Researcher: The target is a DUF6957 domain-containing protein from Pseudomonadaceae: MKDLNAVTEMLYGPGEPMSGSLMTNEEALVFAHEHLRREQFCLVRGWIWLDLDVTDAQRAVLAKTRRQPVMIYAHTVVYDSARRWDAGDFVRTSPLHRFDEGFLFKTYNTTYVLLGDGVRKRVALETIGRIF

The starting minibinder is: QSPAIRRAQRHARRLAARFLRENGVDVSGAEFIPIRADGDDYMKVFKDGVTYVFLIVGDDNIQLFAVP

A model of the two together, with the target as the first chain:
């Protein structure tokens, strides 16, 4: 009951405004094919930057493999180069490895191109685990 | 399933089970559900009404979630 409210608040509740890239979908495809051609990439809109509440021990485990306690949930996939998701699907990412240029959210598996505006939130790990 | 996927799943199960035992959780009879998302391996474990979710990273894991 309380946990369903936390997931709803995470996905649909307010958060701190955060800017992504102003590229159109078409411009972003050109950009990705030109600059991300050696990578799997996924263009997303309606994204949520999730700062994960982790313990010092959990942070240290992530850091051993150069991961940060941040994930993206995006309501809308625009395009996925590996065809793992269809247009209009939602996606949740692995933990952040590197964030480049203010809109390239890089995991070890995929570069997510954050298009348009999103929101930033802090969430409990328990809440993230519920959407698995 | 490919042999590589089965090996990865066994590795994930072993790491999750090890973590739980080291923290005083008996895993006999537990349900282990491997999940692959965004190229990473996760292990979901159900035991006695508690759900655990682990991200498996090399020889380590991270408990993402435990709900009594």
């Amino acid at each position: 009951m309380k946990d369903l409210n936390a997931v709803t608040e995470m996905l649909y509740g307010p958060g701190e405004p955060m800017s992504g890239s102003l590229m159109t979908n078409e411009e972003a495809l050109v950009f990705a094919h030109e600059h991300l051609r050696r990578e799997q990439f996924c263009l997303v809109r309606g994204w949520i930057w999730l700062d994960l509440d982790v313990t010092d021990a959990q942070r240290a485990v992530l850091a051993k493999t150069r991961r940060q306690p941040v994930m993206i949930y995006a309501h809308t996939v625009v395009y996925d180069s590996a065809r793992r998701w269809d247009a209009g699907d939602f996606v949740r990412t692995s933990p952040l490895h590197r964030f480049d240029e203010g809109f390239l959210f890089k995991t070890y598996n995929t570069t997510y191109v954050l298009l348009g505006d999103g929101v930033r939130k802090r969430v409990a790990l328990e809440t993230i685990g519920r959407i698995f | 399933q490919s042999p590589a996927i089965r090996r990865a799943q066994r590795h994930a199960r072993r790491l999750a089970a090890r973590f739980l035992r080291e923290n005083g959780v008996d895993v006999s009879g537990a349900e282990f559900i491997p999940i692959r998302a965004d190229g990473d391996d996760y292990m979901k474990v159900f035991k006695d009404g508690v759900t655990y979710v682990f991200l498996i990273v090399g020889d380590d894991n991270i408990q993402l979630f435990a709900v009594p």

Modeller: All structures and binding outcomes here are computed predictions, and none comes from an assay.

Researcher: The binder's Asp40 forms a salt bridge with target Arg67 and a hydrogen bond with Ser94, while its Ala66 grazes target Glu126. Does Asp40Thr/Ala66His make it a weaker binder?

Modeller: Yes, it is predicted to be weaker, so the start remains the running best. The variant has no reliable bound pose, and the effects of the two mutations cannot be separated.

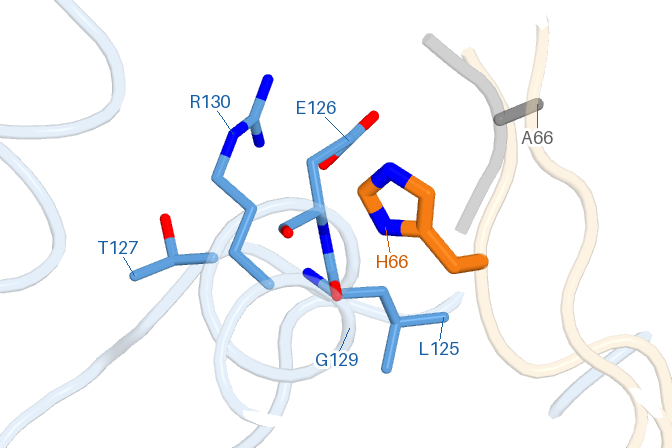
Ala66His is overlaid on the earlier pose near target Glu126 and Arg130, with the old side chain gray, the new one orange and target residues blue. These views use one predicted model apiece and draw its polar contacts as dashes; the text follows the consensus of the predictions, so the two can differ.

Researcher: Binder Val67, on strand 4, only brushes target Arg130. Does Val67Ser leave binding unchanged?

Modeller: No, predicted binding goes up sharply, and this becomes the running best. Ser67 also just brushes Arg130, but binder Asp38 gains contacts with target Thr93 and Asn109, and binder Asp40 settles against target Ser94. A small hydroxyl may suit this charged neighborhood better than a hydrophobic branch, though the local contact hardly explains so large a gain.

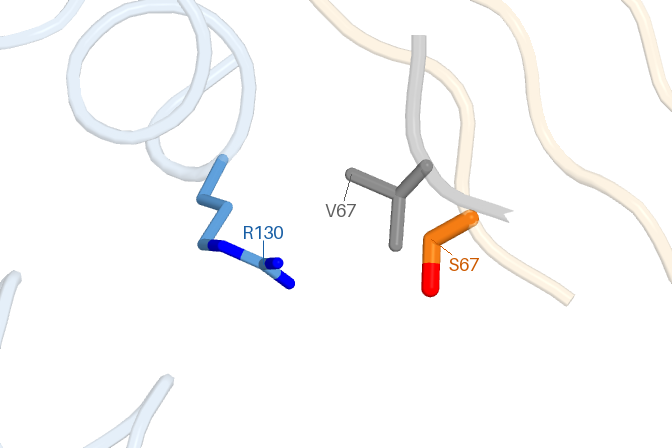
Val67Ser is shown beside target Arg130.

Researcher: Binder Gln63 lightly touches target Gln58 and Leu125. Binder Leu64 rests on target Leu125 and Gly129 and shares a backbone hydrogen bond with Glu126. Say we introduce Gln63Ile/Leu64Val. Gain, loss, or no real change?

Modeller: A predicted loss, so neither is kept. Ile63 lies against target Gln58, Val61 and Leu62, but Val64 only skims Gln58 and Leu125, and the backbone bond is gone. The new packing may not repay what is lost at position 64.

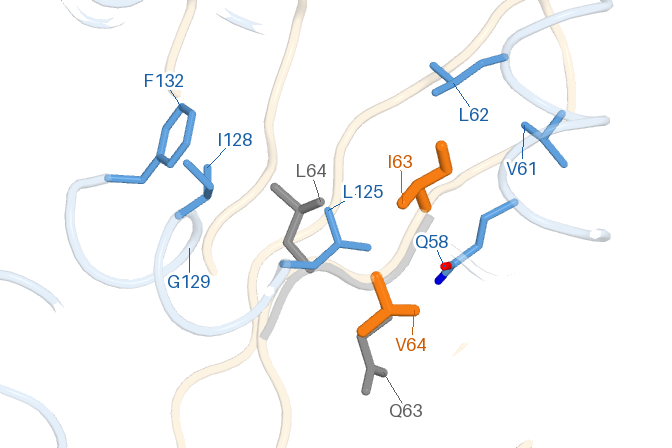
Gln63Ile/Leu64Val is shown with target Gln58, Val61, Leu62, Leu125 and Gly129.

Researcher: Binder Phe65 lies across target Glu126, Gly129 and Arg130. Phe65Arg: good idea or bad idea for binding?

Modeller: Bad idea in this sequence; predicted binding drops steeply, and the running best stands. No dependable pose emerges, so there are no new contacts to explain the drop.

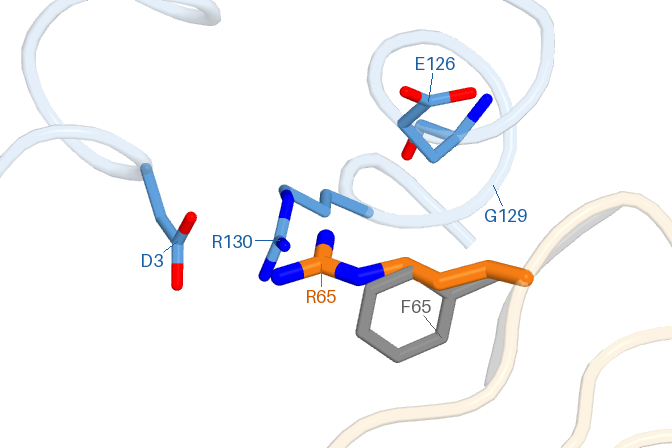
Phe65Arg is overlaid on the earlier pose near target Glu126, Gly129 and Arg130.

Researcher: Binder Asp40, on strand 2, still pairs with target Arg67 and contacts Ser94. Does Asp40Met tend to improve or spoil binding?

Modeller: It is predicted to spoil it badly and is set aside. The binder cannot be placed with confidence. A long hydrophobic side chain may fit poorly beside these polar groups.

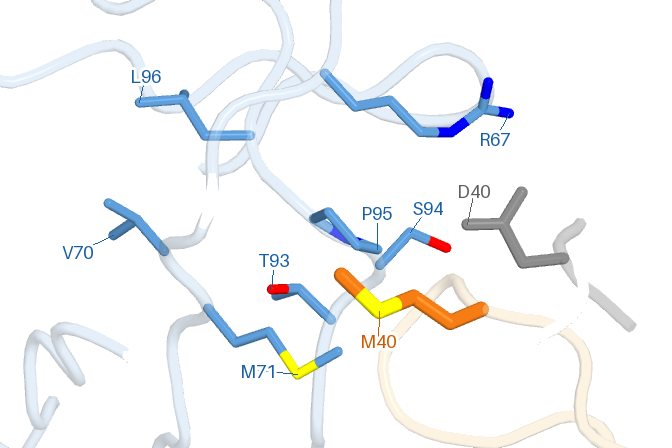
Asp40Met is overlaid on the earlier pose near target Arg67, Ser94 and Pro95.

Researcher: Asp38, in a binder loop, hydrogen-bonds to target Ser94, Thr107, Asn109, Thr110 and Tyr112. Binder Tyr42 leans on target Phe132. Does Asp38Ser/Tyr42Met weaken binding?

Modeller: Yes, the prediction is far weaker, with no reliable pose, and both mutations are dropped. Serine is probably too short to replace a carboxylate among so many hydrogen-bond partners, although losing the tyrosine ring may also matter.

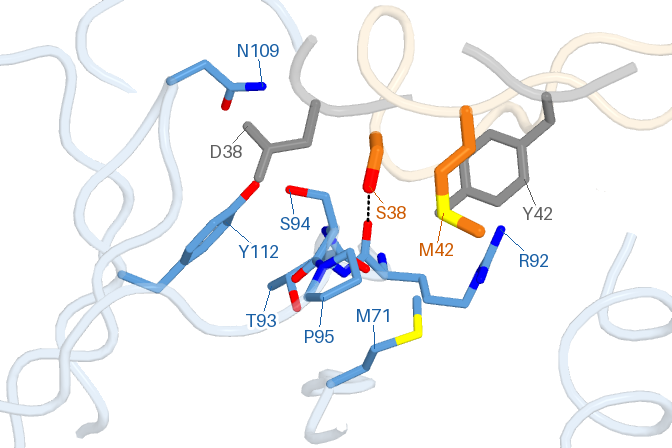
Asp38Ser/Tyr42Met is shown with target Thr93, Ser94, Asn109 and Tyr112.

Researcher: Binder Lys44 hydrogen-bonds to the backbone of target Phe132, and binder Asp40 has its links to target Arg67 and Ser94. Does Asp40Phe/Lys44Val leave binding unchanged?

Modeller: No, computed binding goes far down, so the running best stays. The pose is uncertain. A bulky ring may crowd position 40, and valine cannot make lysine's hydrogen bond; either could be responsible.

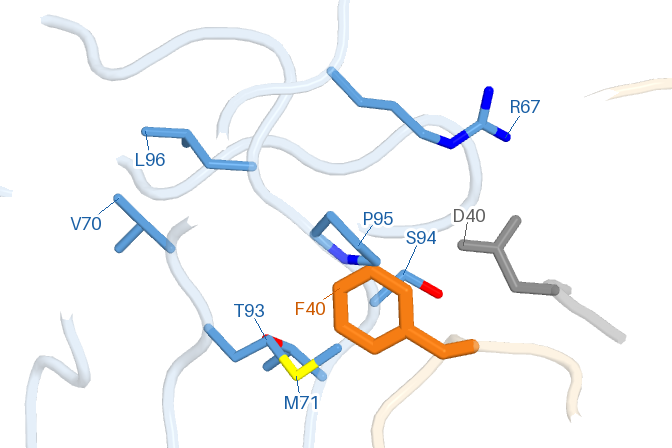
Asp40Phe is overlaid on the earlier pose near target Arg67, Ser94 and Pro95.

Researcher: Binder Asn61 scarcely reaches the target's Val61, and binder Phe65 covers target Glu126, Gly129 and Arg130. Say we introduce Asn61Val/Phe65Asp. Gain, loss, or no real change?

Modeller: A predicted gain, and both join Ser67 in the running best. The new valine has no lasting target contact, and Asp65 touches only Gly129. Binder Val57 picks up target Val61, while binder Leu64 loses target Leu125. These contacts do not readily explain the gain. Valine's preference for strands might steady strand 4, but neither mutation is tested alone.

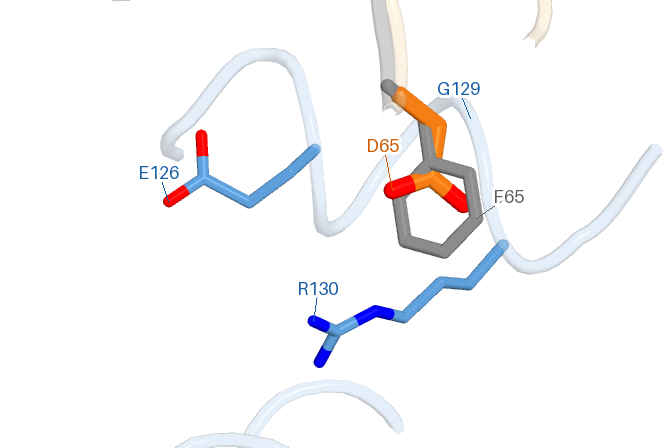
Phe65Asp is shown with target Glu126, Gly129 and Arg130.

Researcher: Binder Ile62 nestles against target Gln58, Val61 and Leu62. Binder Leu64 now meets target Gly129 and Phe132 and keeps its backbone bond to Glu126. Ile62Tyr/Leu64Asp: good idea or bad idea?

Modeller: Bad idea; modelled binding falls heavily, and neither is retained. There is no trustworthy pose. Tyrosine may be too large against the target helix, and aspartate would put a charge on a largely nonpolar patch.

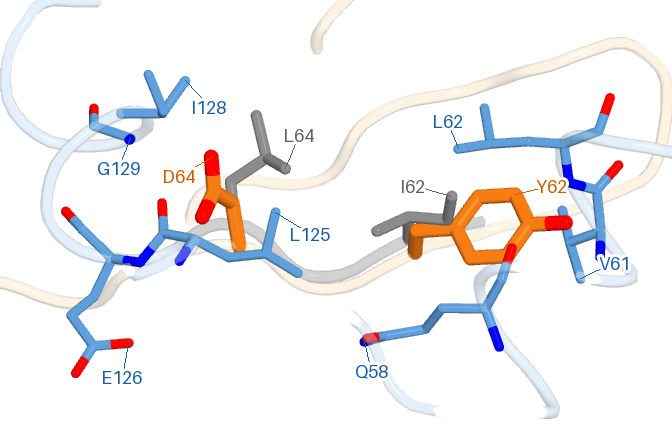
Ile62Tyr/Leu64Asp is overlaid on the earlier pose near target Gln58, Val61, Leu62, Leu125 and Gly129.

Researcher: Binder Asp40 bonds to target Arg67 and Ser94, and binder Asp65 sits on target Gly129. Does Asp40Thr/Asp65Arg tend to improve or spoil binding?

Modeller: It is predicted to improve it greatly, giving a new running best. Thr40 gives up the salt bridge and only grazes Ser94. Arg65 stretches over target Glu126, Gly129 and Arg130 and forms a salt bridge with Glu126, which plausibly outweighs the nearby positive charge of Arg130.

Yet the same arginine fares badly in Phe65Arg, where the binder has Asp40 and Asn61. Its value seems to depend on the surrounding sequence, in a way the contacts do not explain.

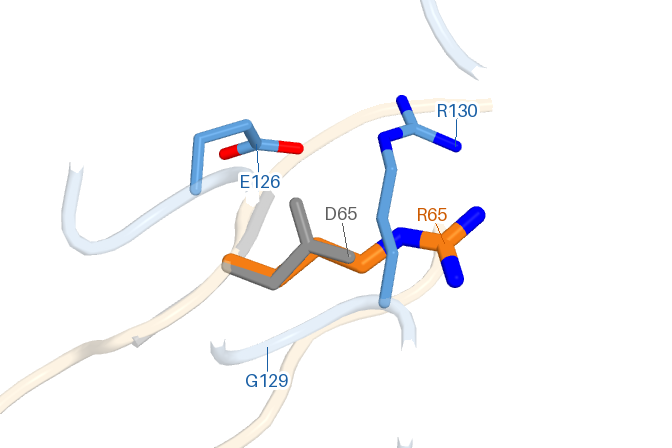
Asp65Arg is shown with target Glu126, Gly129 and Arg130.

Researcher: Binder Lys44 bonds to the backbone of target Phe132, while binder Asp60 touches target Val61 and pairs with Lys64. Does Lys44Val/Asp60Tyr make a weaker binder?

Modeller: Yes, weaker in the prediction, so both are left out. Val44 has no stable target contact, and Tyr60 lies against Val61 and Lys64 without a salt bridge. The added packing probably fails to replace the lost polar interactions.

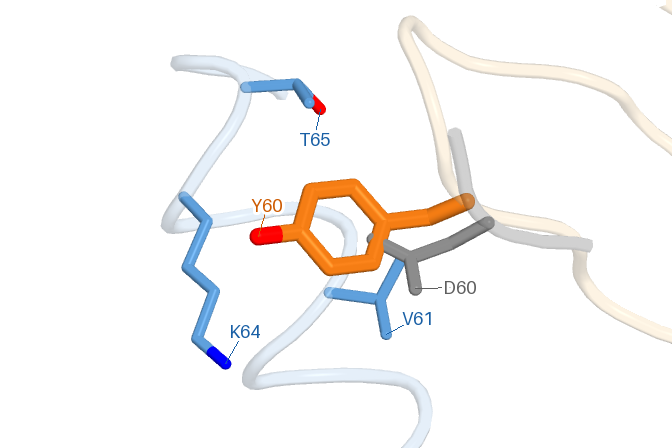
Asp60Tyr is shown with target Val61, Lys64 and Thr65.

Researcher: Binder Asp60 therefore keeps its bridge to target Lys64, and the binder's terminal Pro68 just reaches target Arg130. Does Asp60Glu/Pro68Gln leave binding unchanged?

Modeller: Yes, predicted binding is about the same, and the running best stays. Glu60 preserves both the salt bridge and the contact with target Val61, while Gln68 remains peripheral. Charge appears to matter more than exact length at position 60.

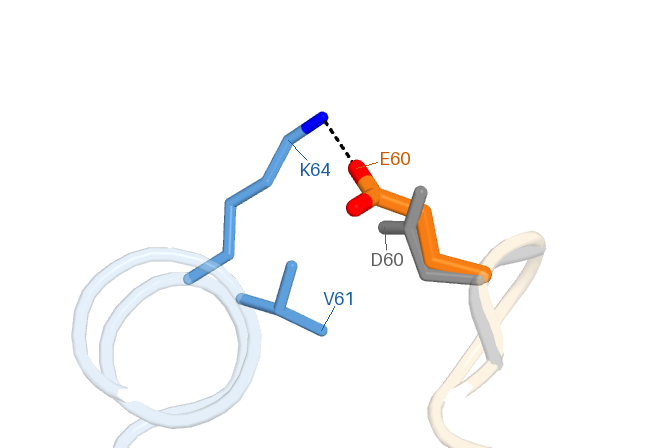
Asp60Glu is shown with target Val61 and Lys64.

Researcher: Binder Thr40 and Pro68 make only glancing contact with target Ser94 and Arg130, respectively. Say we introduce Thr40Asp/Pro68Gln. Gain, loss, or no real change?

Modeller: No real change is predicted, so Thr40 and Pro68 remain. Asp40 recovers its bonds to target Arg67 and Ser94, and Gln68 skims Arg130. This suggests that the restored salt bridge adds little overall, perhaps because its charges must shed water to pair. It also points toward Arg65 as the main source of the Asp40Thr/Asp65Arg gain.

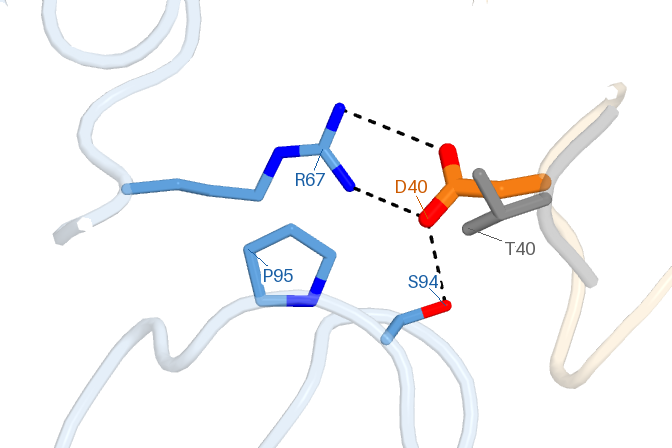
Thr40Asp is shown with target Arg67, Ser94 and Pro95.

Researcher: Binder Asp38 holds its hydrogen-bond network around target Ser94 and Tyr112, and binder Leu64 is back against target Leu125 and Gly129. Asp38Gly/Leu64Asp: good idea or bad idea?

Modeller: Bad idea; expected binding drops sharply, and the variant is discarded. It has no convincing pose. Glycine removes the side chain at the center of that network, and aspartate replaces a hydrophobic contact with a charge, so both could contribute.

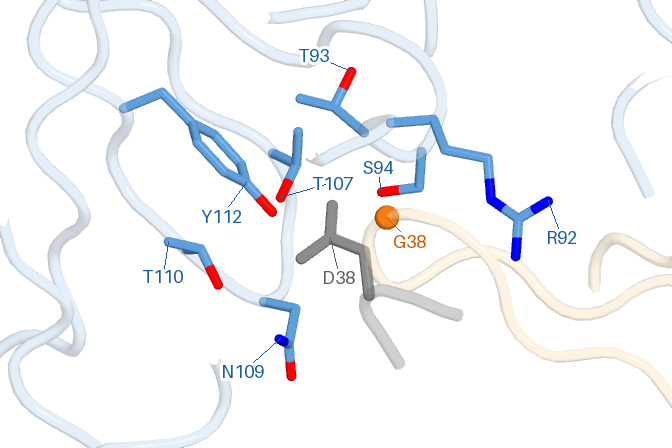
Asp38Gly is overlaid on the earlier pose near target Ser94, Thr107, Asn109, Thr110 and Tyr112.

Researcher: Gly39, in the binder loop, brushes target Asn109, and binder Arg65 pairs with target Glu126. Does Gly39Leu/Arg65Asn tend to improve or spoil binding?

Modeller: It is predicted to spoil it severely, and neither carries forward. Leu39 presses on Asn109, while neighboring Asp38 loses its packing against target Thr93 and Ser94 and its bond to the Ser94 backbone. Asn65 touches target Glu126 and Gly129 but cannot form a salt bridge. A displaced loop, the missing charge or both may account for the loss.

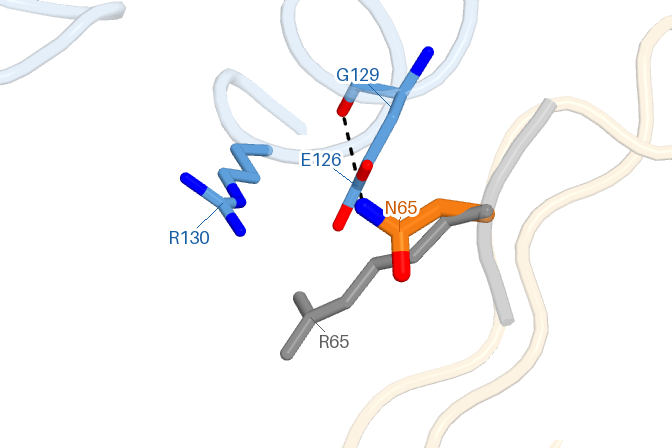
Arg65Asn is shown with target Glu126, Gly129 and Arg130.

Researcher: With binder Asp38 in its polar network and Arg65 bridging to target Glu126, does Asp38Asn/Arg65Lys weaken binding?

Modeller: Yes, predicted binding is far weaker, and the running best holds. Asn38 touches target Trp85 and bonds to Tyr112 and, through its own backbone, Asn109, but the bonds to Ser94, Thr107 and Thr110 disappear. Lys65 keeps the packing without the salt bridge, and binder Ala66 and Ser67 lose their hydrogen bonds to the target's Glu126 and Arg130 patch. Even close chemical relatives may lack the charge or geometry needed, though the blame cannot be divided.

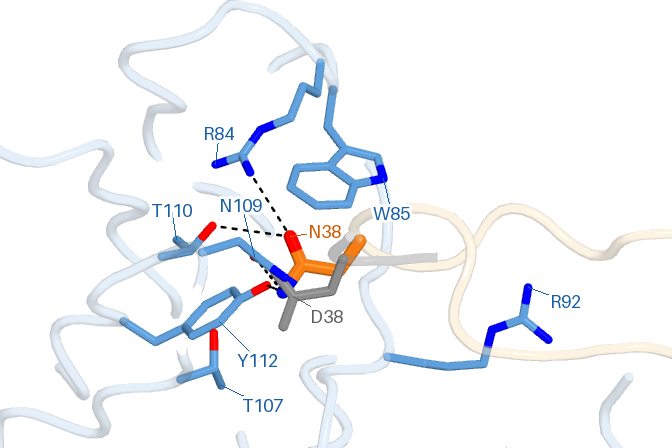
Asp38Asn is shown with target Trp85, Thr107, Asn109, Thr110 and Tyr112.

Researcher: Binder Val53, on strand 3, rests on target Gly129, and binder Ile62 fits against target Gln58, Val61 and Leu62. Does Val53Ile/Ile62Ala leave binding unchanged?

Modeller: No, computed binding goes down a long way, so neither is adopted. Ile53 only skims target Gly129 and Phe132, and Ala62 hardly reaches Val61. Lost hydrophobic packing at position 62 is a likely cause, but Val53Ile may share in it.

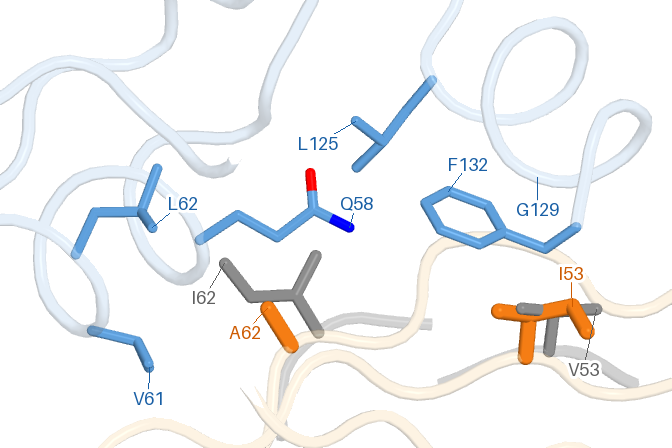
Val53Ile/Ile62Ala is shown with target Gln58, Val61, Leu62, Gly129 and Phe132.

Researcher: Which design ranks best overall?

Modeller: The one carrying Asp40Thr/Asn61Val/Phe65Arg/Val67Ser relative to the start. It is predicted to bind far better than the start, with a confidently modelled interface. Its sequence is: QSPAIRRAQRHARRLAARFLRENGVDVSGAEFIPIRADGTDYMKVFKDGVTYVFLIVGDDVIQLRASP

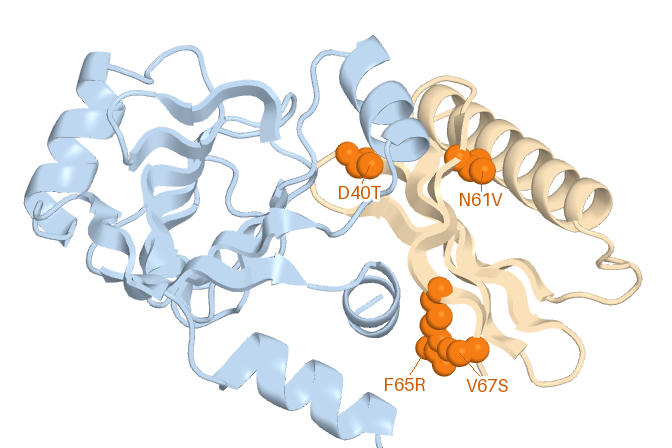
The whole final complex shows the target in pale blue and the binder in pale orange, with side chains that differ from the start as orange spheres.

Researcher: What does this target want from a binder?

Modeller: The predictions favor aspartate at binder position 38, bonding to target Ser94, Thr107, Asn109, Thr110 and Tyr112, with glycine beside it. They favor aliphatic packing on the target helices, from binder Ile62 onto Gln58, Val61 and Leu62, and from binder Leu64 onto Leu125 and Gly129.

Around these, they prefer polar partners. In the final sequence, binder Arg65 pairs with target Glu126, and binder Ser67 hydrogen-bonds to Glu126 and Arg130. Either acidic residue at binder position 60 can meet target Lys64, while binder Tyr42 and Lys44 hold target Phe132. Binder position 40 accepts threonine or aspartate in this setting.

The predictions argue against bulky hydrophobic residues at binder position 40, replacing Asp38, a much larger or smaller residue at 62, and a shorter or charged one at 64. Most of that evidence comes from paired mutations, and position 65 shows that a side chain favored in one sequence can fare poorly in another.